Target, the antitoxin Xre/MbcA/ParS-like toxin-binding domain-containing protein from Gammaproteobacteria: MSETMIVPEGKGFEIDYDNYERNPNRKFPTSEDWWNVFASSGKDEWENCTFKEELLDEVNNDLNLAMVINHFVGSKYQEWMKRKDISDLGGLSPAECIDTNFGMKRLRMLFLQGK

Starting binder, a helical minibinder of 75 residues: SKEQEKQDRAMIKLLKADLESYAANPGMSAIYWKFYRTIHQGELEVSKNPEIRALLKELIKTAEENIVKAEAAAQ

The site on the target had two parts. One was a largely hydrophobic, helical surface that included W34, V37, F38, S41, H71, F72 and F111, with G114 just beyond a helix. The other was a mostly polar loop from R22 to F28, carrying the positive charges of R26 and K27. Every structure and binding outcome here was predicted by computation, and none was measured.

The starting binder relied mainly on helix 2. Its I31, Y32, F35, T38 and I39 covered the hydrophobic surface, while its E43, E45 and V46 met the loop at R26 and K27. From helix 1, M11, L14 and D18 reached target N23 and P24. All replacements below were made in the binder.

Trial 1 combined M11F, D18M and E43D, and was a predicted gain for binding over the start. In helix 1, M11 had rested on target P24, whereas F11 lay against target R26. D18 had hydrogen-bonded to target N23, and M18 found no lasting partner. In helix 2, the shorter D43 kept the salt bridge to R26 but gave up the glutamate's hydrogen bond to that residue's backbone and its contact with target N25. The pose shifted, and binder I39 lost a backbone hydrogen bond to N25.

An aromatic ring can stack favorably on arginine, which may have helped, but the gain could not be assigned to any single replacement. All three were carried forward as the current lead.

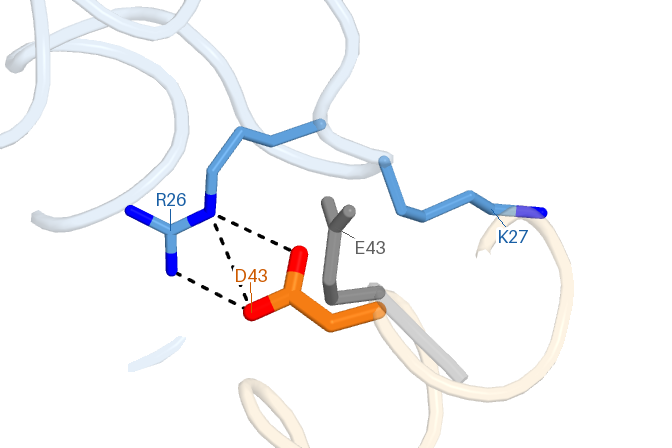
E43D beside target R26 and K27, with the old binder laid onto the new pose, the old side chain in gray, the new one in orange and target residues in blue. These views use one predicted model apiece and draw its polar contacts as dashes; the discussion ignores those that don't recur across predictions.

In trial 2, Q7K and E20Q left the binder's predicted hold on the target about as it was in the current lead. Both lay in helix 1. Q7 had grazed target N23, P24 and N25, and K7 grazed only P24, while position 20 had no regular partner in either form. Elsewhere, binder M18 reached target F13, binder Y32 reached target L112, and binder D43 hydrogen-bonded to the backbone of target K27. These extra contacts brought no evident benefit, and the pair was not kept.

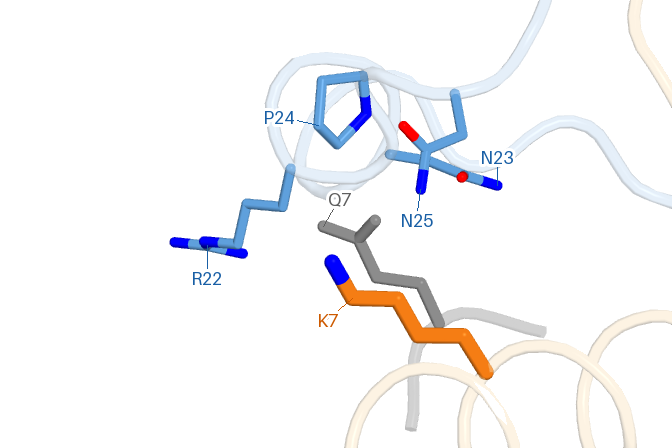
Q7K beside target R22, N23, P24 and N25.

Once D43Y was introduced in trial 3, the binder was predicted to become far weaker. D43 had lain against target R26 and paired with its charge. With tyrosine, the binder could not be placed reliably, so no new contacts could be read. Losing the negative charge beside a basic loop, adding a bulky ring, or both could have been responsible. D43 stayed.

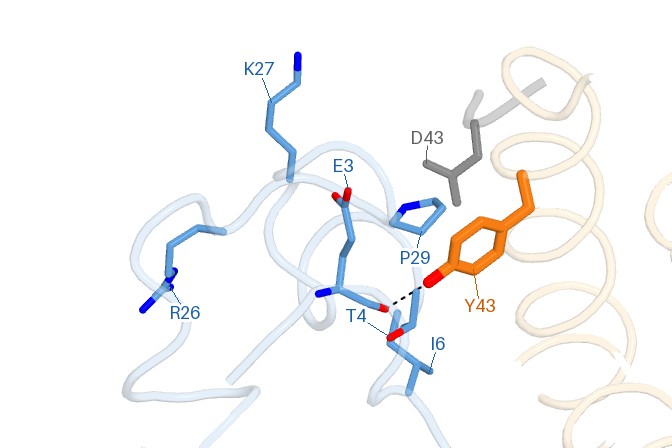
D43Y with target E3, T4, I6, R26, K27 and P29.

The S21L variant of trial 4 was predicted to bind about as strongly as the current lead. S21, in helix 1, had only brushed target V7, and leucine settled against target P8 as the pose shifted. This hydrophobic contact lay outside the main site and seemed to add little. S21L was set aside.

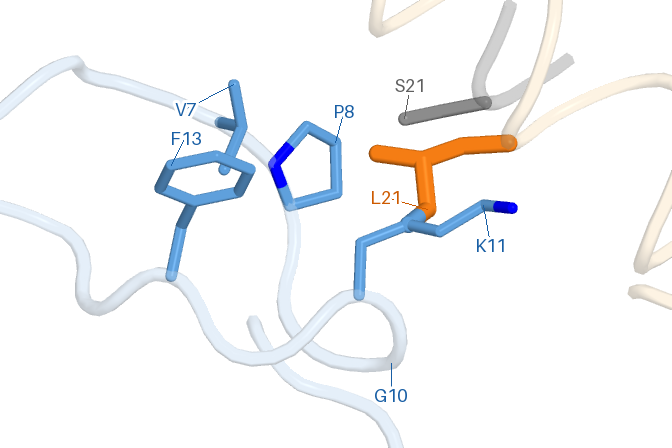
S21L with target V7, P8, G10, K11 and F13.

In trial 5, M28I with G42A appeared to compromise predicted binding. Binder M28, in the loop before helix 2, had made no sustained contact, and binder G42, within that helix, had sat just within reach of target K27 and F28. The variant gave no dependable pose. Even a methyl group might have crowded the target loop at position 42, or the branched isoleucine might have disturbed the binder's own loop. The two possibilities could not be separated, and neither replacement was kept.

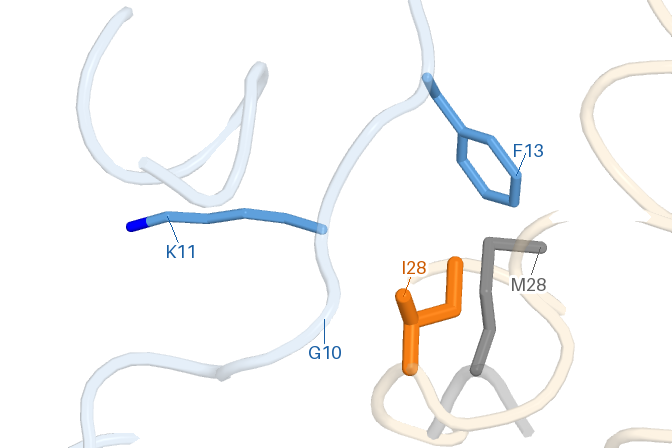
M28I with target G10, K11 and F13.

F11Y, in trial 6, was computed to be binding-neutral. The tyrosine kept the phenylalanine's contact with target R26 and also reached target Y20. The pose shifted, and binder D43 gained a hydrogen bond to the backbone of target K27. Either ring apparently served beside the arginine, with no clear advantage from the hydroxyl. F11 remained.

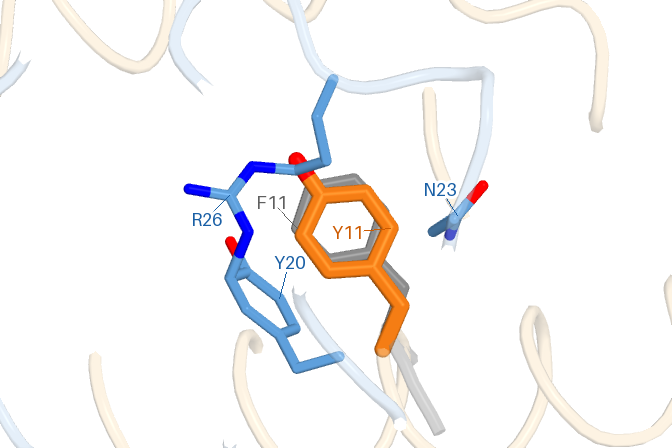
F11Y beside target Y20, N23 and R26.

In trial 7, I31Y left the modelled hold on the target far tighter than that of the current lead. I31, near the beginning of helix 2, had nestled against target F38, S41, H71 and F72. Tyrosine preserved those contacts, extended to target G42, and hydrogen-bonded to the backbone of target F38 and G42. Its ring probably suited the aromatic surroundings, while its hydroxyl offered a polar anchor that isoleucine could not.

Elsewhere, binder D43 gained the hydrogen bond to the target K27 backbone, binder F35 lost a backbone hydrogen bond to target S41, and binder T38 parted from target F28. I31Y joined the current lead.

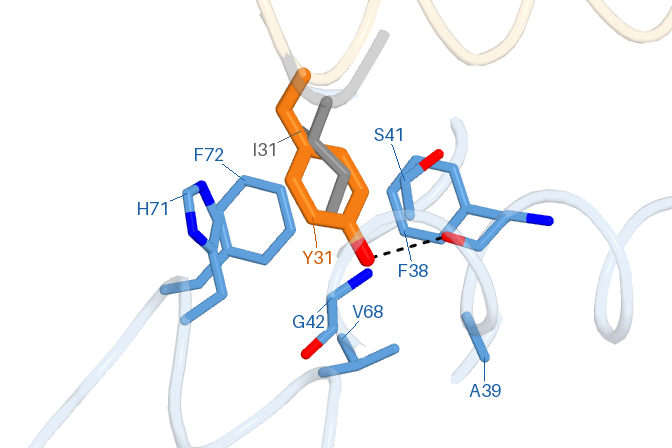
I31Y among target F38, S41, G42, H71 and F72.

With Q4D and L14E introduced in trial 8, the design became a tighter binder in the prediction. Both lay in helix 1. Q4 had skimmed target N25, and D4 had no stable contact. L14 had only just reached target R26, whereas E14 formed a salt bridge with it. As the pose shifted, binder D43 lost its own bridge to R26, binder F11 and V46 closed onto target N25, and binder S47 hydrogen-bonded to the same asparagine.

The arginine had thus changed acidic partners, and N25 was more fully surrounded. L14E seemed the likelier contributor, although it was not tested alone. Both replacements entered the current lead.

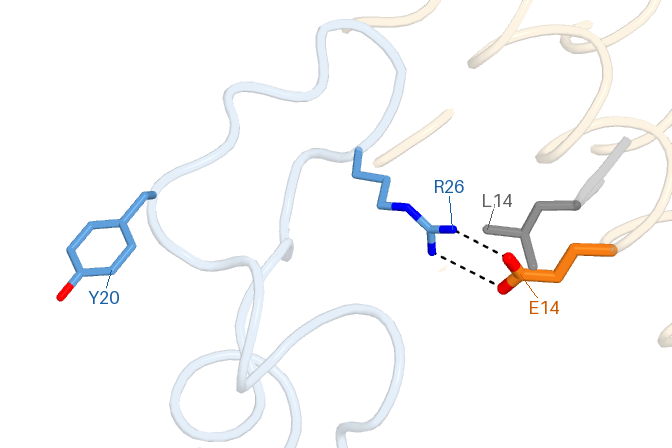
L14E beside target Y20 and R26.

The Y31I variant of trial 9 was expected to bind less strongly than the current lead. Isoleucine still touched target F38, S41, H71 and F72, but the contact with target G42 and the hydrogen bonds to the target backbone were gone. This reversal agreed with trial 7 and suggested that the tyrosine's reach and hydroxyl still mattered in the shifted pose. Y31 was retained.

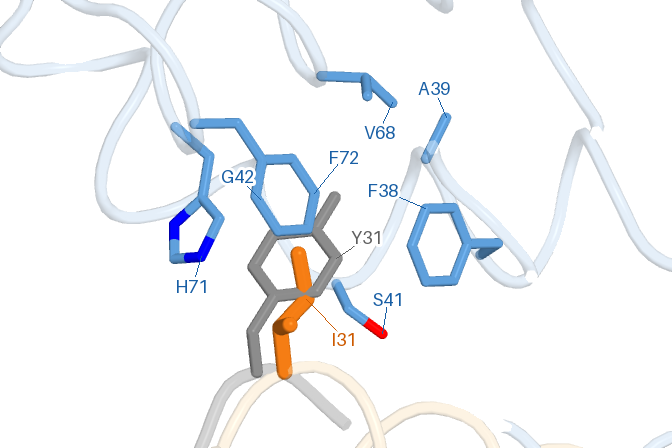
Y31I among target F38, S41, G42, H71 and F72.

In trial 10, F35D appeared to compromise computed binding severely. F35, in the middle of helix 2, had sat among target W34, V37, F38 and L112. No trustworthy pose emerged for the aspartate variant. The likely cause was that a large nonpolar ring had been exchanged for a small charged group, which is costly to strip of water and bury in such a patch. F35 stayed.

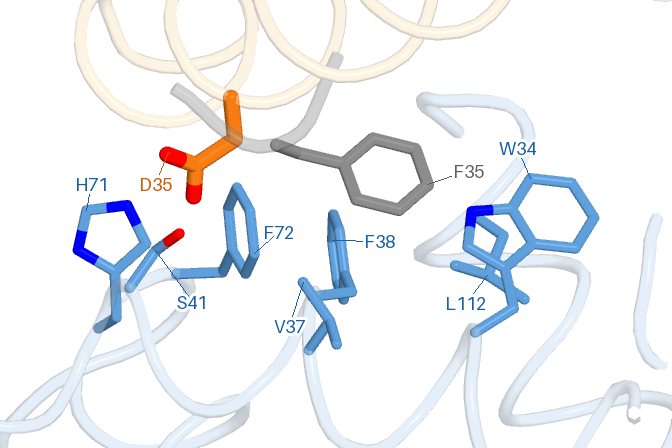
F35D with target W34, V37, F38 and L112 and their neighbors.

Y36R, in trial 11, was a predicted loss for binding. Y36, in helix 2, had made only glancing contact with target W34, and arginine made similarly faint contact with target F13 and W34. The contacts did not explain the loss. Y36 was kept.

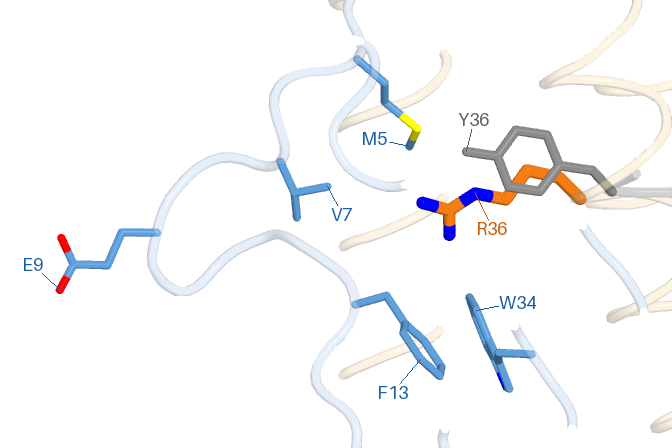
Y36R with target M5, V7, E9, F13 and W34.

In trial 12, G42Y and D43E left the predicted hold far looser than that of the current lead. Where binder G42 had barely reached the target loop, tyrosine pressed against target F28. D43 had touched target N25 and hydrogen-bonded to the backbone of target K27, whereas E43 formed a salt bridge with target R26. The pose shifted, binder F11 and V46 came away from N25, and binder E45 lost its salt bridge to K27.

A large ring in place of glycine may have pushed helix 2 out of its fit with the loop. That reading also suited trial 5, but neither trial changed position 42 alone. The pair was dropped.

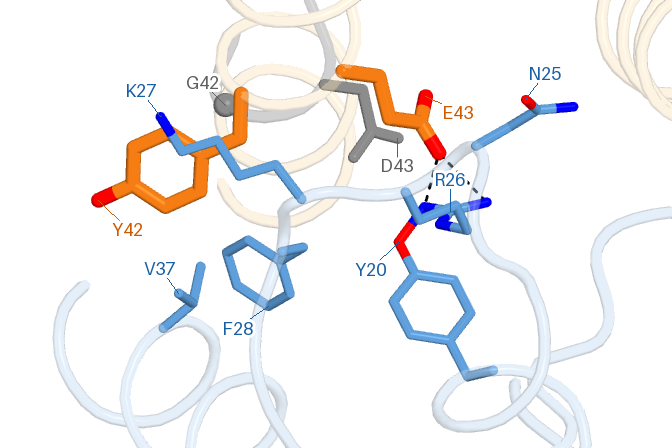
G42Y and D43E beside target N25, R26, K27 and F28.

Once Y32F and K34M were introduced in trial 13, the binder was modelled as neither tighter nor weaker. Both lay in helix 2. Phenylalanine lost the tyrosine's hydrogen bonds to the backbone of target F111 and G114, but stayed against target F38, F72 and G114 and added L112. M34 leaned on target S41, which K34 had only skirted. The ring at position 32 seemed to matter more than its hydroxyl, though the new contacts could have masked a cost. Neither replacement was adopted.

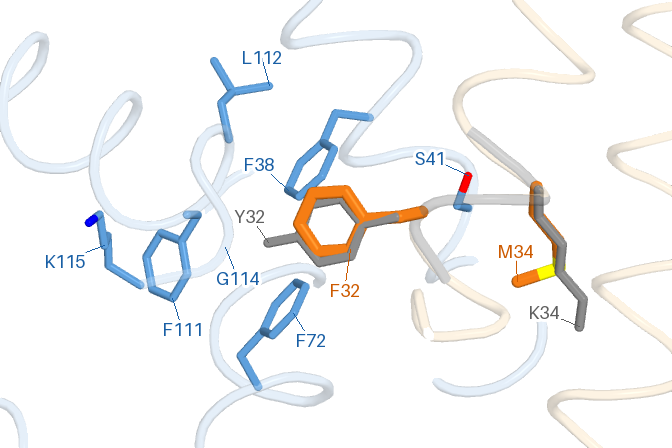
Y32F and K34M with target F38, S41, F72, F111, L112 and G114.

The trial 14 variant, carrying Y31T, D43W and V46E, was predicted to bind far less strongly than the current lead. It took a different pose. T31 kept only H71 of the tyrosine's target partners and hydrogen-bonded to the target's E45. W43 lay against target F28 and W34 in place of the aspartate's contacts with N25 and K27. V46 had touched target N25, R26 and K27, whereas E46 met K27, F28 and W34. Both ends of the helix 2 binding face had changed together, so no single cause could be identified. None of the three was kept.

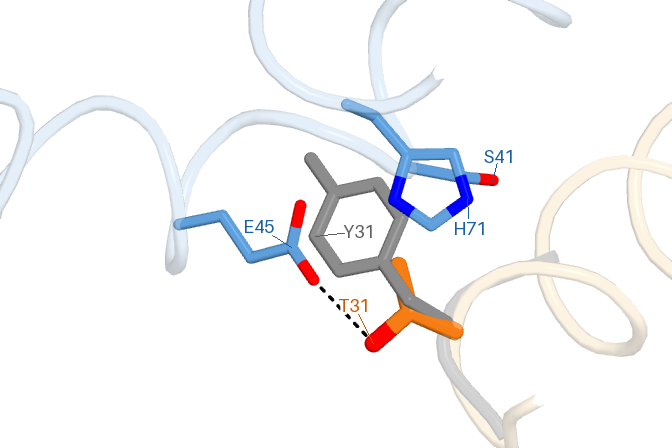
Y31T with target S41, E45 and H71, the old binder laid onto the new pose.

In trial 15, M18Y appeared neutral for predicted binding. M18, in helix 1, had lightly touched target W34, and tyrosine rested on target P8 instead. Binder I52, in helix 3, lost its contact with target N25. As in trial 4, reaching P8 brought no net benefit, and M18 remained.

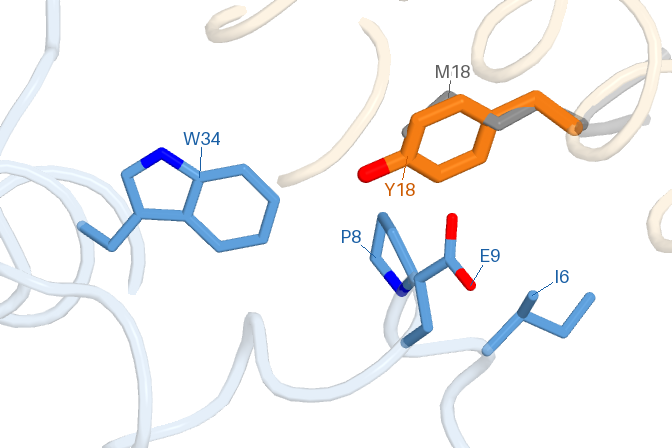
M18Y with target I6, P8, E9 and W34.

Trial 16 combined E14K, Y31I and S47A, and was a large predicted loss for binding. Reversing the charge at position 14 exchanged the salt bridge to target R26 for one to target D16. I31 again lacked the tyrosine's hydrogen bonds to the target backbone, and A47, in the loop after helix 2, lost the serine's hydrogen bond and contact with target N25.

In the shifted pose, binder D8 and F11 also let go of N25. Binder T38 regained target F28, and binder D43 traded its hydrogen bond to the K27 backbone for a salt bridge to R26. Y31I had been harmful alone, and the deeper loss here suggested a further cost from disturbing the contacts with the target loop. The variant was discarded.

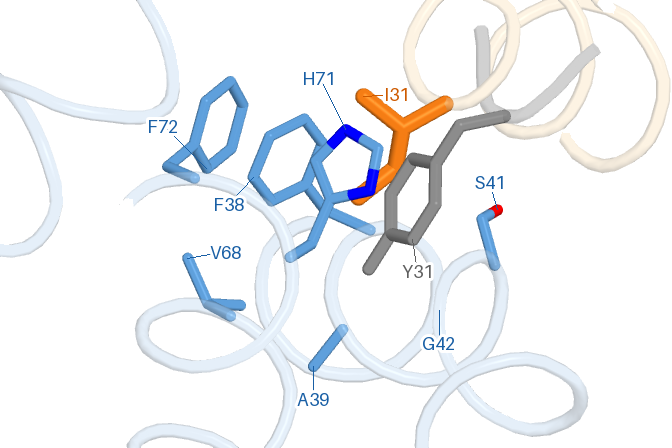
Y31I with target F38, A39, S41, G42, V68, H71 and F72.

The best design overall was the lead established in trial 8, which carried Q4D, M11F, L14E, D18M, I31Y and E43D. It was predicted to bind far better than the start, and its interface was modelled with confidence.

Final binder: SKEDEKQDRAFIKELKAMLESYAANPGMSAYYWKFYRTIHQGDLEVSKNPEIRALLKELIKTAEENIVKAEAAAQ

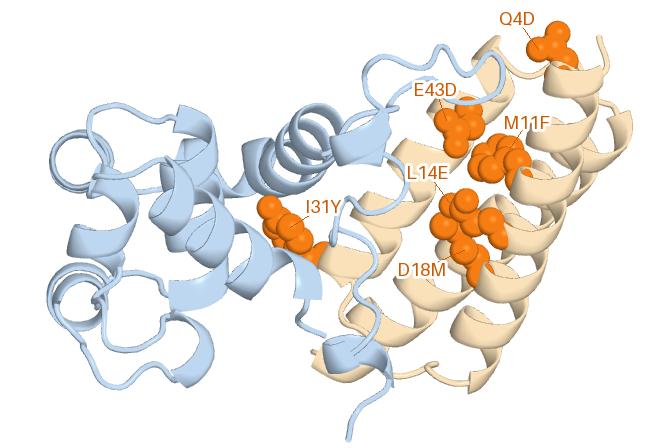
The whole final complex, with the target in pale blue, the binder in pale orange and the side chains that differ from the start as orange spheres.

On the target's hydrophobic surface, the predictions favored aromatic side chains presented by binder helix 2. The best-supported choices were tyrosine at 31, lying against target F38, H71 and F72 while hydrogen-bonding to the backbone of F38 and G42, and phenylalanine at 35, against target W34, V37, F38 and L112. Position 32 accepted tyrosine or, alongside K34M, phenylalanine. Binder T38 and I39 completed this face but were never varied.

At the target's basic loop, the predictions favored designs with acidic and hydrogen-bonding partners. Binder E14 paired with R26, binder E45 paired with K27, and binder D43 bonded to the K27 backbone. Binder Q7 bonded to the backbone of target R22, while binder D8, S47, V46 and I52 gathered around target N25. Phenylalanine and tyrosine served about equally at binder position 11. Most of this arrangement was inferred from contacts and combined replacements, so the share of each residue remained uncertain.

The predictions disfavored aspartate at binder position 35, isoleucine in place of tyrosine at 31, tyrosine at 43 and, for unclear reasons, arginine at 36. Less directly, they argued for keeping glycine at 42 and against lysine at 14. Added contacts at the margins, with target P8, F13 or Y20, brought no predicted gain.